# Tuning a nanobody against an Idiomarinaceae antitoxin

The nanobody covers a largely helical surface on a TIGR02293 family antitoxin from an Idiomarinaceae toxin-antitoxin system. The site joins an N-terminal patch, a charged central helix and a C-terminal stretch mixing acidic and hydrophobic side chains.

Target sequence: MQPKDIWAELGLPNEDSRLREQIANGLPIKVLNHVASSMEMTQKSIIEALHIPPTTFLRRKKGGRLTTEESDKLYSLIEVLARSTDLFDGDRKAAVEWMTKKVPGLGHMRPIDMLDSHTNTEAVLDIITRLEYGVYS

Starting nanobody: QLQLVESGGGLVQAGGSLRLSCTASGSTYLMGWFRQGPGKEREFVAVIDVNYGSTYYVDSVKGRFTISRDNAKNTLYLQMNSLKSEDTAVYYCAAKLRFQTSERYWGKGTRVTVSS

Structure prediction before any mutation:
């Protein structure tokens, strides 16, 4: 099995019900570390994107797991990463560059800064789909 | 492996309607329709985001075609109204799997012929 599947690369199940169960139970800290490595970003940058204070994160590292809420935000980051990687034909580096730069269609916000709500995450996914199919406005 | 099976194609007079169906298995995140007219390249027609329900159409079909999905039946639909001769094409169901995002899967196609 080749690690073309970003979910498997990150140590996550690639089946919806199992993934939802893991999110509900709290994702292991190692998943966050794998995301940071995959994006070539620091742990600090990732927890900033997820709005996890450093002192809270230190406590999470001790316990080994994120909360359900924190895990849901990490899931949103992974989903955006997966779909942006697909937009750039599997080029992870190009996807991360896009995610970390201001995008005019998002009110000049960076996609990585729009993971704080379901509404903002949906706006990011919407623009990715519009870019893919040339339904650009 | 994802299997996509289209149905509902046929011969219809201009101004008429057809409804295409596509059944799929697996966990998809985008499903859509493309078409290839005689002597033309395959072109995008419509796509639906499985999770959010957002729909996107090529301009030439806006207001005439409606894409929808029945989650319980795992079935994608394309309702085609006010059909024109330029809509004559082989229509292909397409999908992207949630967990293999770099691959798009295609059905065998269903032929739609619009006569005047």
């Amino acid at each position: 099995m080749q690690p073309k599947d970003i979910w498997a690369e990150l140590g996550l199940p690639n089946e919806d019900s199992r993934l939802r169960e893991q999110i509900a139970n709290g994702l292991p800290i190692k998943v966050l570390n794998h995301v940071a490595s995959s994006m070539e970003m620091t742990q600090k940058s990732i927890i900033e994107a997820l709005h996890i204070p450093p002192t809270t994160f230190l406590r999470r590292k001790k316990g080994g797991r994120l909360t359900t809420e924190e895990s849901d935000k990490l899931y949103s980051l992974i989903e955006v990463l997966a779909r942006s990687t697909d937009l750039f034909d599997g080029d992870r580096k190009a996807a991360v560059e896009w995610m970390t730069k201001k995008v005019p269609g998002l009110g000049h916000m960076r996609p990585i800064d729009m993971l704080d709500s379901h509404t903002n995450t949906e706006a990011v996914l919407d623009i990715i789909t519009r870019l893919e199919y040339g339904v650009y406005s | 492996q994802l299997q996509l099976v289209e149905s509902g194609g046929g011969l219809v007079q201009a101004g008429g309607s057809l409804r295409l169906s596509c059944t799929a298995s697996g966990s998809t995140y985008l499903m859509g329709w493309f078409r290839q007219g005689p002597g033309k390249e395959r072109e995008f027609v419509a796509v639906i985001d499985v999770n959010y329900g957002s729909t996107y159409y090529v301009d030439s079909v806006k207001g005439r075609f409606t894409i929808s999905r029945d989650n319980a039946k795992n079935t994608l639909y394309l309702q085609m109204n006010s059909l024109k001769s330029e809509d004559t094409a082989v229509y292909y169901c397409a999908a992207k799997l949630r967990f293999q995002t770099s691959e798009r899967y295609w059905g065998k196609g269903t032929r739609v012929t619009v006569s005047s």

All structures and binding outcomes here are computational estimates, and none has been measured. Numbering runs sequentially along each chain, without an antibody scheme.

## Round 1: R98V

Binder Arg98, in CDR3, forms salt bridges with target Asp16 and Glu79 and a hydrogen bond with Tyr75. The calculation disfavors valine, so the starting design stays. Val98 makes only a backbone hydrogen bond to target Trp7, and is probably too small to repay the lost polar contacts through packing.

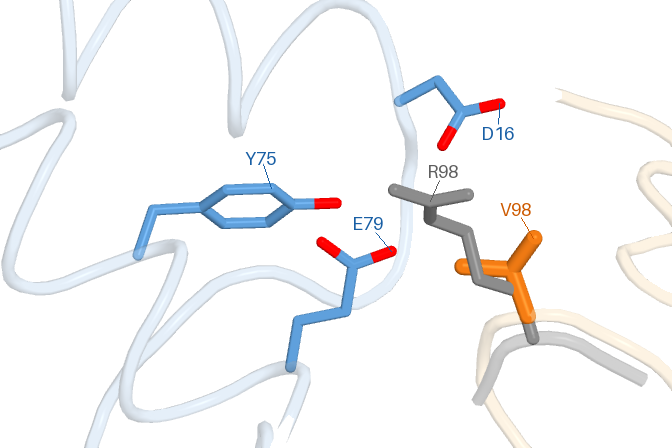
R98V, with the old side chain gray, the new one orange, and target Asp16, Tyr75 and Glu79 blue. Here and below, any dashes link polar atoms that lie close in one sampled model; the discussion ignores those that don't recur across predictions.

## Round 2: Y56D

At the edge of CDR2, binder Tyr56 hydrogen-bonds to target Asp126 and lies against it, Thr129 and Arg130. Aspartate is strongly disfavored. No reliable pose emerges, but losing the ring and putting negative charge near target Asp126 are plausible costs.

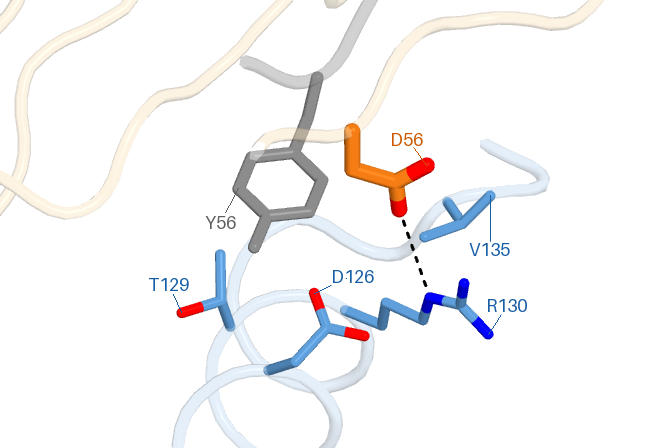
Y56D beside target Asp126, Thr129, Arg130 and Val135.

## Round 3: S54H

Binder Ser54, in CDR2, only grazes target Glu122. Histidine is favored by the calculation and enters the running best. It hydrogen-bonds to that glutamate and rests against it, suggesting that a larger polar side chain bridges the gap better.

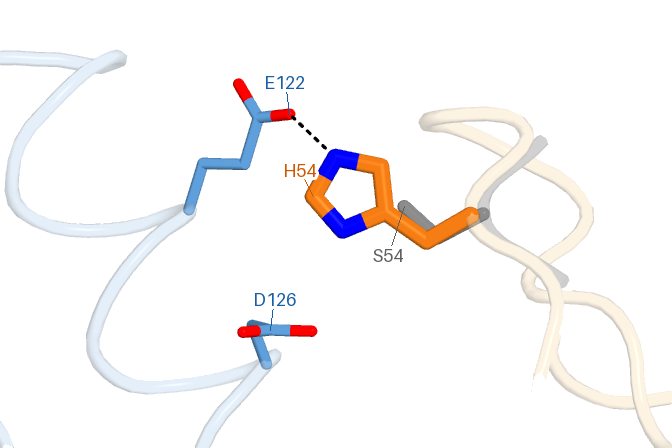
S54H with target Glu122 and Asp126.

## Round 4: L30K

In CDR1, binder Leu30 lightly touches target Arg83, Thr129, Glu132 and Tyr133. The calculation strongly disfavors lysine. With no dependable pose the cause is uncertain, though partly burying a charge near target Arg83 could be expensive.

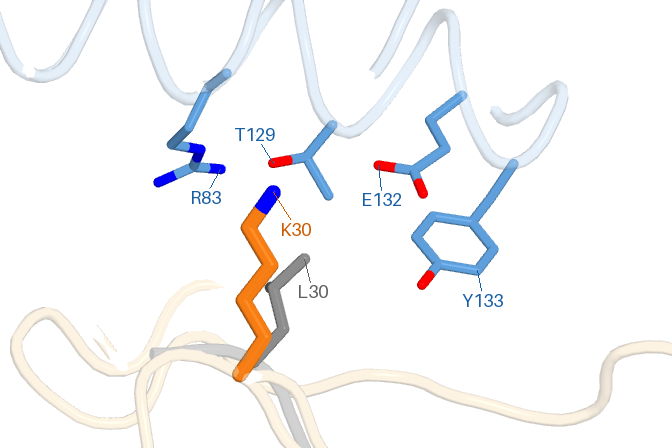
L30K overlaid on the earlier design's pose, with target Arg83, Thr129, Glu132 and Tyr133.

## Round 5: Y52S

The binder's CDR2 Tyr52 rests on target Glu122 and Leu125. Serine comes out about level and is not adopted. It retains just a faint contact with target Glu122, so the ring apparently contributes little overall.

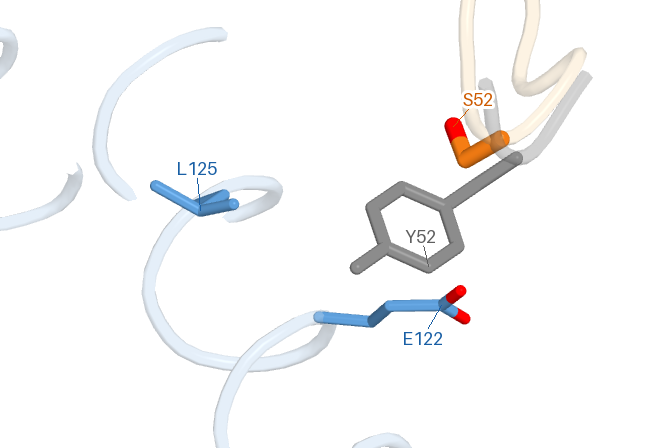
Y52S near target Glu122 and Leu125.

## Round 6: Y29S/H54S/R98I

Binder Tyr29, in CDR1, leans on target Arg83, while binder His54 engages target Glu122. Binder Arg98 now bonds with target Trp7, Asp16 and Tyr75. Together, the changes are strongly disfavored.

Ser29 has no stable contact, Ser54 keeps the hydrogen bond without the packing, and Ile98 only brushes target Trp7 and Asp16. Binder Asp49 also loses its salt bridge to target Arg83. These losses may add up, and no single change can be blamed.

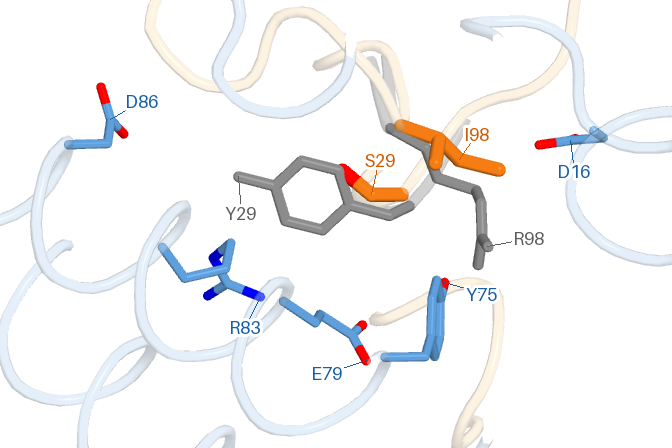
R98I and Y29S with target Asp16, Tyr75, Glu79, Arg83 and Asp86.

## Round 7: L97S/R98I/T101I

In the binder's CDR3, Leu97 has no lasting target contact, and Arg98 bonds with target Trp7, Asp16 and Tyr75. Binder Thr101 skims target Ala82 and Asp86. The calculation favors this set, and all three changes join His54 in the running best.

Ser97 still has no steady partner. Ile98 keeps the backbone bond to target Trp7 and packs against Trp7 and Arg83, while binder Ile101 covers target Ala82, Arg83 and Asp86. Even charged residues offer carbon surfaces, so better packing may explain the gain, although the credit belongs to the set.

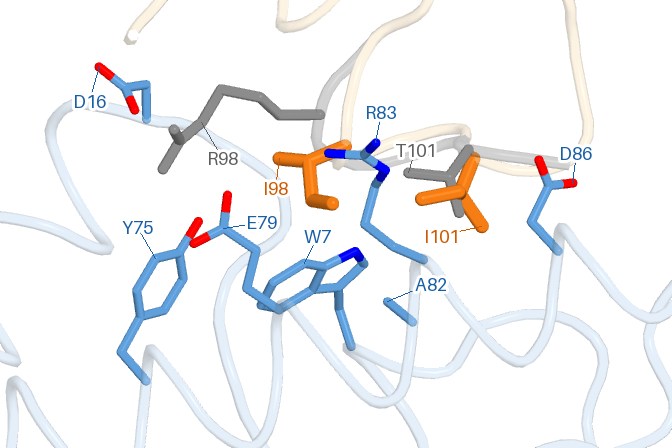
R98I and T101I among target Trp7, Asp16, Ala82, Arg83 and Asp86.

## Round 8: Q100N

Binder Gln100, in CDR3, just reaches target Asn14. The calculation shows no real preference, and glutamine stays. The shorter asparagine loses that contact, which was probably worth little.

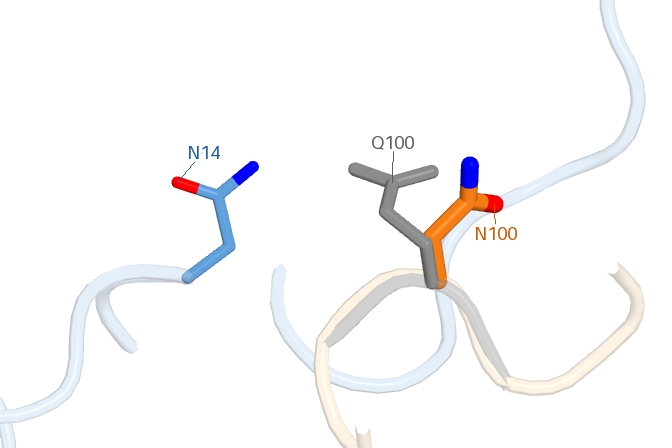
Q100N next to target Asn14.

## Round 9: Y29F/Y56T/R104L

Binder Tyr29 contacts target Arg83, and binder Tyr56 spans target Asp126, Thr129, Arg130 and Val135. Binder Arg104, in CDR3, makes a salt bridge to target Glu132 and a hydrogen bond to Tyr133. This combination is heavily disfavored.

Phe29 preserves the packing, but Thr56 merely grazes target Tyr133 and Ser137, and binder Leu104 disengages. The losses at 56 and 104 are likely causes, though this round cannot separate the changes.

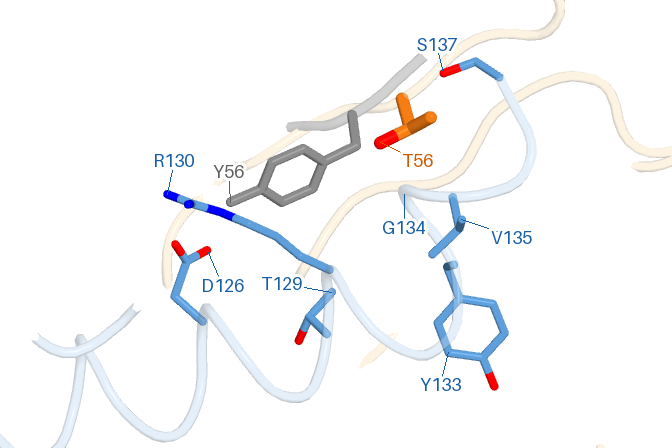
Y56T with target Asp126, Thr129, Arg130, Tyr133, Val135 and Ser137.

## Round 10: I101V

Binder Ile101 sits against target Ala82, Arg83 and Asp86. Valine makes little difference, so isoleucine remains. Val101 gives up target Arg83 while binder Ile98 picks up target Glu79, which may compensate.

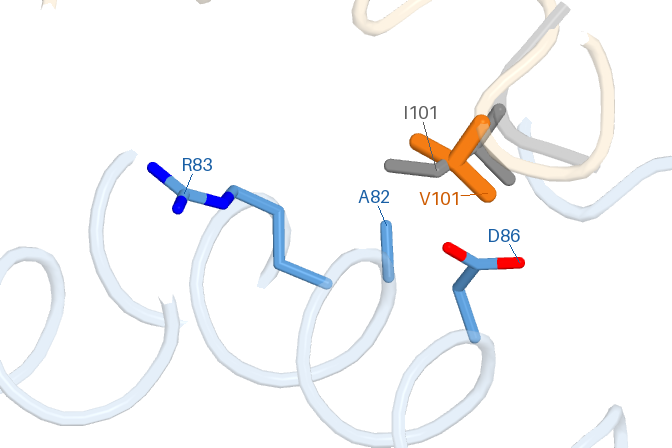
I101V against target Ala82, Arg83 and Asp86.

## Round 11: Y56Q

Binder Tyr56 hydrogen-bonds to target Asp126 and covers Thr129, Arg130 and Val135. Glutamine is disfavored by the calculation. Only the packing against target Arg130 survives, suggesting that a flexible amide cannot replace the broad ring and its hydroxyl.

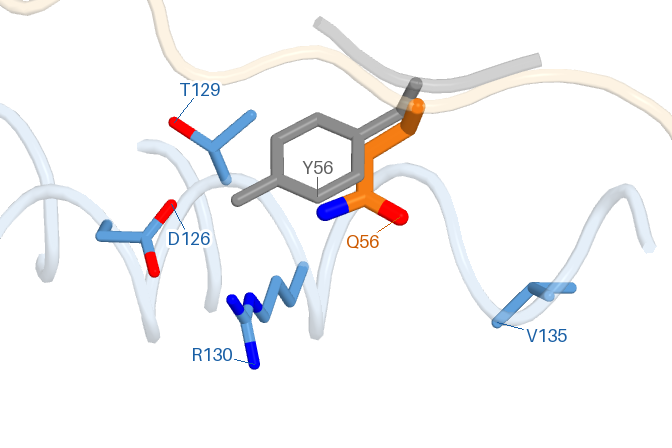
Y56Q alongside target Asp126, Thr129, Arg130 and Val135.

## Round 12: R104Y

Binder Arg104 pairs with target Glu132 and hydrogen-bonds to Tyr133. The calculation disfavors tyrosine here. The hydrogen bond persists, but the salt bridge goes and the pose shifts. Binder Tyr52 and His54 lose contacts, and binder Asp49 approaches the like-charged target Asp126. The original charge pair may help orient the nanobody.

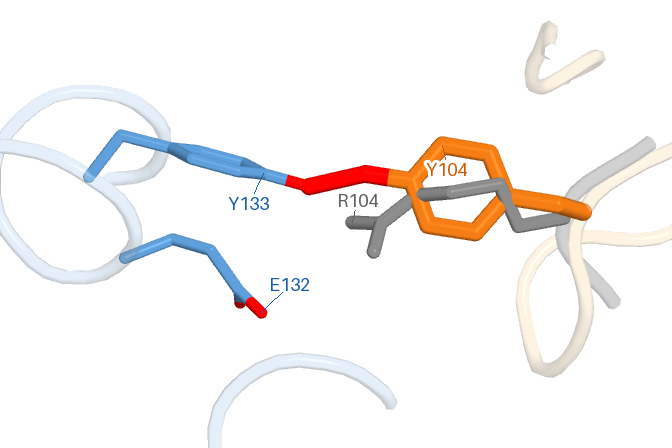
R104Y with target Glu132 and Tyr133.

## Round 13: F99W

Binder Phe99, in CDR3, nestles among target Trp7, Asn14, Glu15, Asp16 and Leu19. Tryptophan is roughly neutral and is not carried forward. It touches the same residues, so the larger ring seems to fit without adding anything useful.

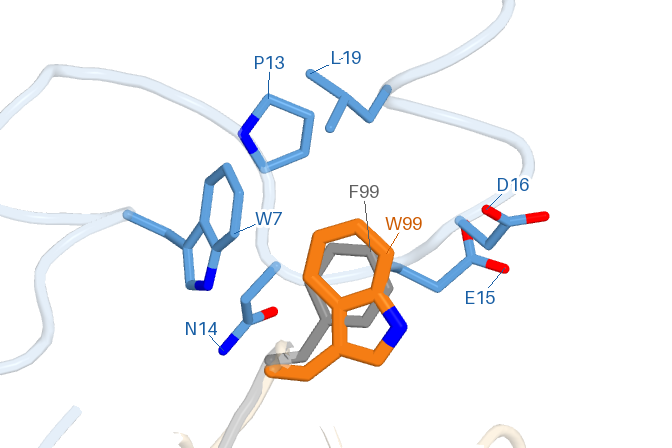
F99W amid target Trp7, Asn14, Glu15, Asp16 and Leu19.

## Round 14: Y56S

This change shortens binder Tyr56, which reaches target Asp126, Thr129, Arg130 and Val135. Serine is disfavored by a wide margin. It contacts target Tyr133 instead. Despite some new contacts elsewhere, binder His54 and Arg104 lose their bonds to target Glu122 and Glu132, respectively, so the tyrosine probably supports the wider interface.

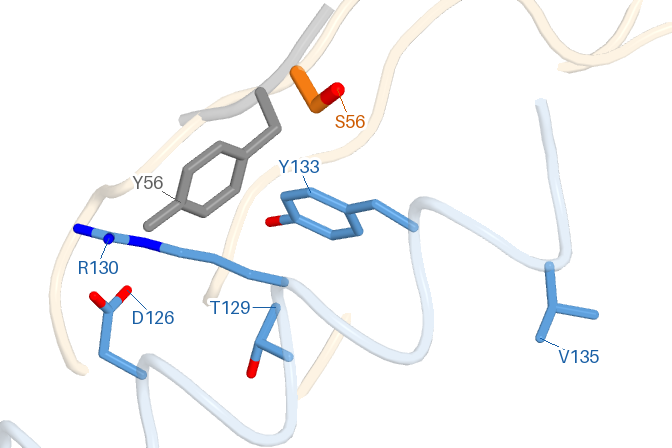
Y56S with target Asp126, Thr129, Arg130, Tyr133 and Val135.

## Round 15: H54S/I101L/R104T

Binder His54 now bonds to and packs against target Glu122 and Asp126. Binder Ile101 covers the target's central helix, and binder Arg104 holds target Glu132 and Tyr133. The calculation strongly disfavors the triple change.

Ser54 retains only a hydrogen bond to target Asp126, binder Leu101 misses target Arg83, and binder Thr104 finds no stable partner. Thinning several contacts at once probably explains the result.

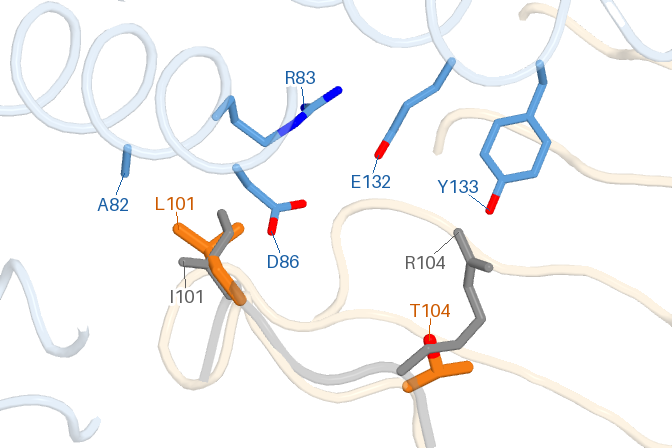
I101L and R104T with target Ala82, Arg83, Asp86, Glu132 and Tyr133.

## Round 16: N51S/I98L/R104L

Binder Asn51, in CDR2, brushes target Glu79. Binder Ile98 contacts target Trp7 and Arg83, and binder Arg104 engages target Glu132 and Tyr133. The set is disfavored, leaving the running best unchanged.

Leu98 keeps the isoleucine's contacts and adds target Glu79, while binder Ser51 and Leu104 make no steady contact. Given round 12, losing Arg104 plausibly outweighs the salt bridges gained by binder Asp49 and Lys96.

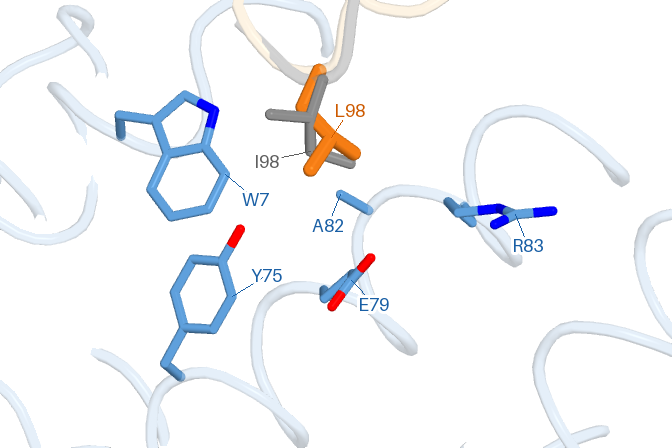
I98L near target Trp7, Tyr75, Glu79, Ala82 and Arg83.

## Round 17: Y29S

Binder Tyr29 lies against target Arg83. Serine is favored by the calculation and joins the running best. Ser29 has no stable target contact, so its own interactions do not explain the gain.

Elsewhere, binder Phe44 and Tyr56 gain packing against target Val135 and Asp126, respectively, and binder Lys96 regains a salt bridge to target Glu132. Removing the ring may let the nanobody settle differently. The same change appears in round 6's disfavored set, which shows why a combination's outcome cannot be assigned to each member.

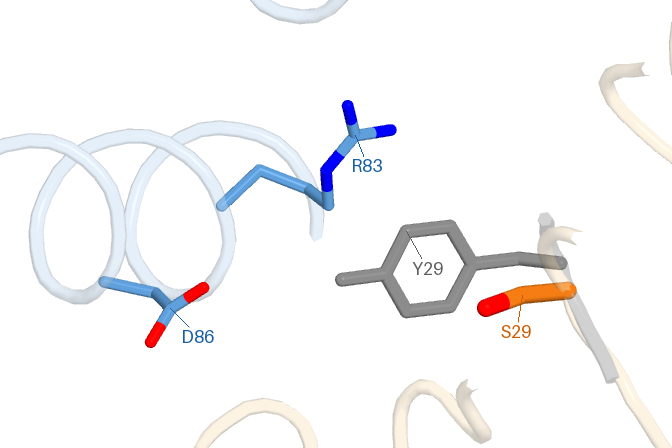
Y29S beside target Arg83 and Asp86.

## The final design: Y29S/S54H/L97S/R98I/T101I

The overall best comes from round 17. The calculation strongly favors it over the start, and its interface is predicted with confidence.

Final sequence: QLQLVESGGGLVQAGGSLRLSCTASGSTSLMGWFRQGPGKEREFVAVIDVNYGHTYYVDSVKGRFTISRDNAKNTLYLQMNSLKSEDTAVYYCAAKSIFQISERYWGKGTRVTVSS

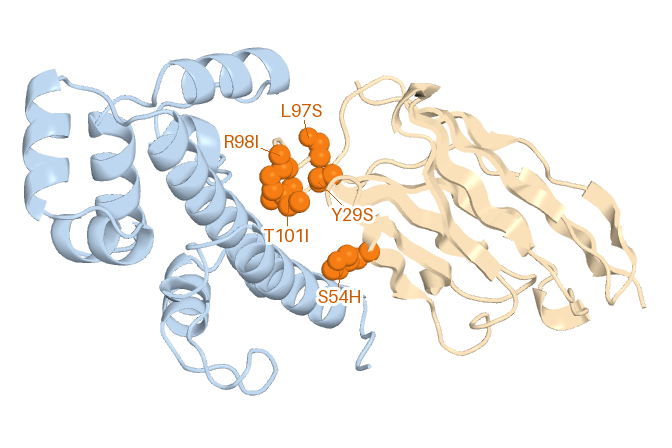
The final complex, with the target pale blue, the binder pale orange and side chains that differ from the start as orange spheres.

## What this target wants from a binder

Along the target's C-terminal stretch, the predictions favor a binder with tyrosine at 56 for broad packing and a hydrogen bond, arginine at 104 to pair with target Glu132, and histidine at 54 to reach target Glu122. The binder's framework residues Phe34, Phe44 and Val47 cover target Tyr133, and its Lys96 bridges target Asp86 and Glu132, though these four positions are untested.

Toward the N-terminal patch and central helix, the favored binder has an aromatic ring at 99 and branched hydrophobic side chains at 98 and 101. The isoleucines are favored as a set with Ser97, and valine does about as well at 101. In that background, a small serine is preferred to tyrosine at 29, while positions 52 and 100 each tolerate the shorter side chain tried.

The predictions argue against replacing binder Tyr56 or Arg104, placing lysine at 30, or trading Arg98 for valine on its own.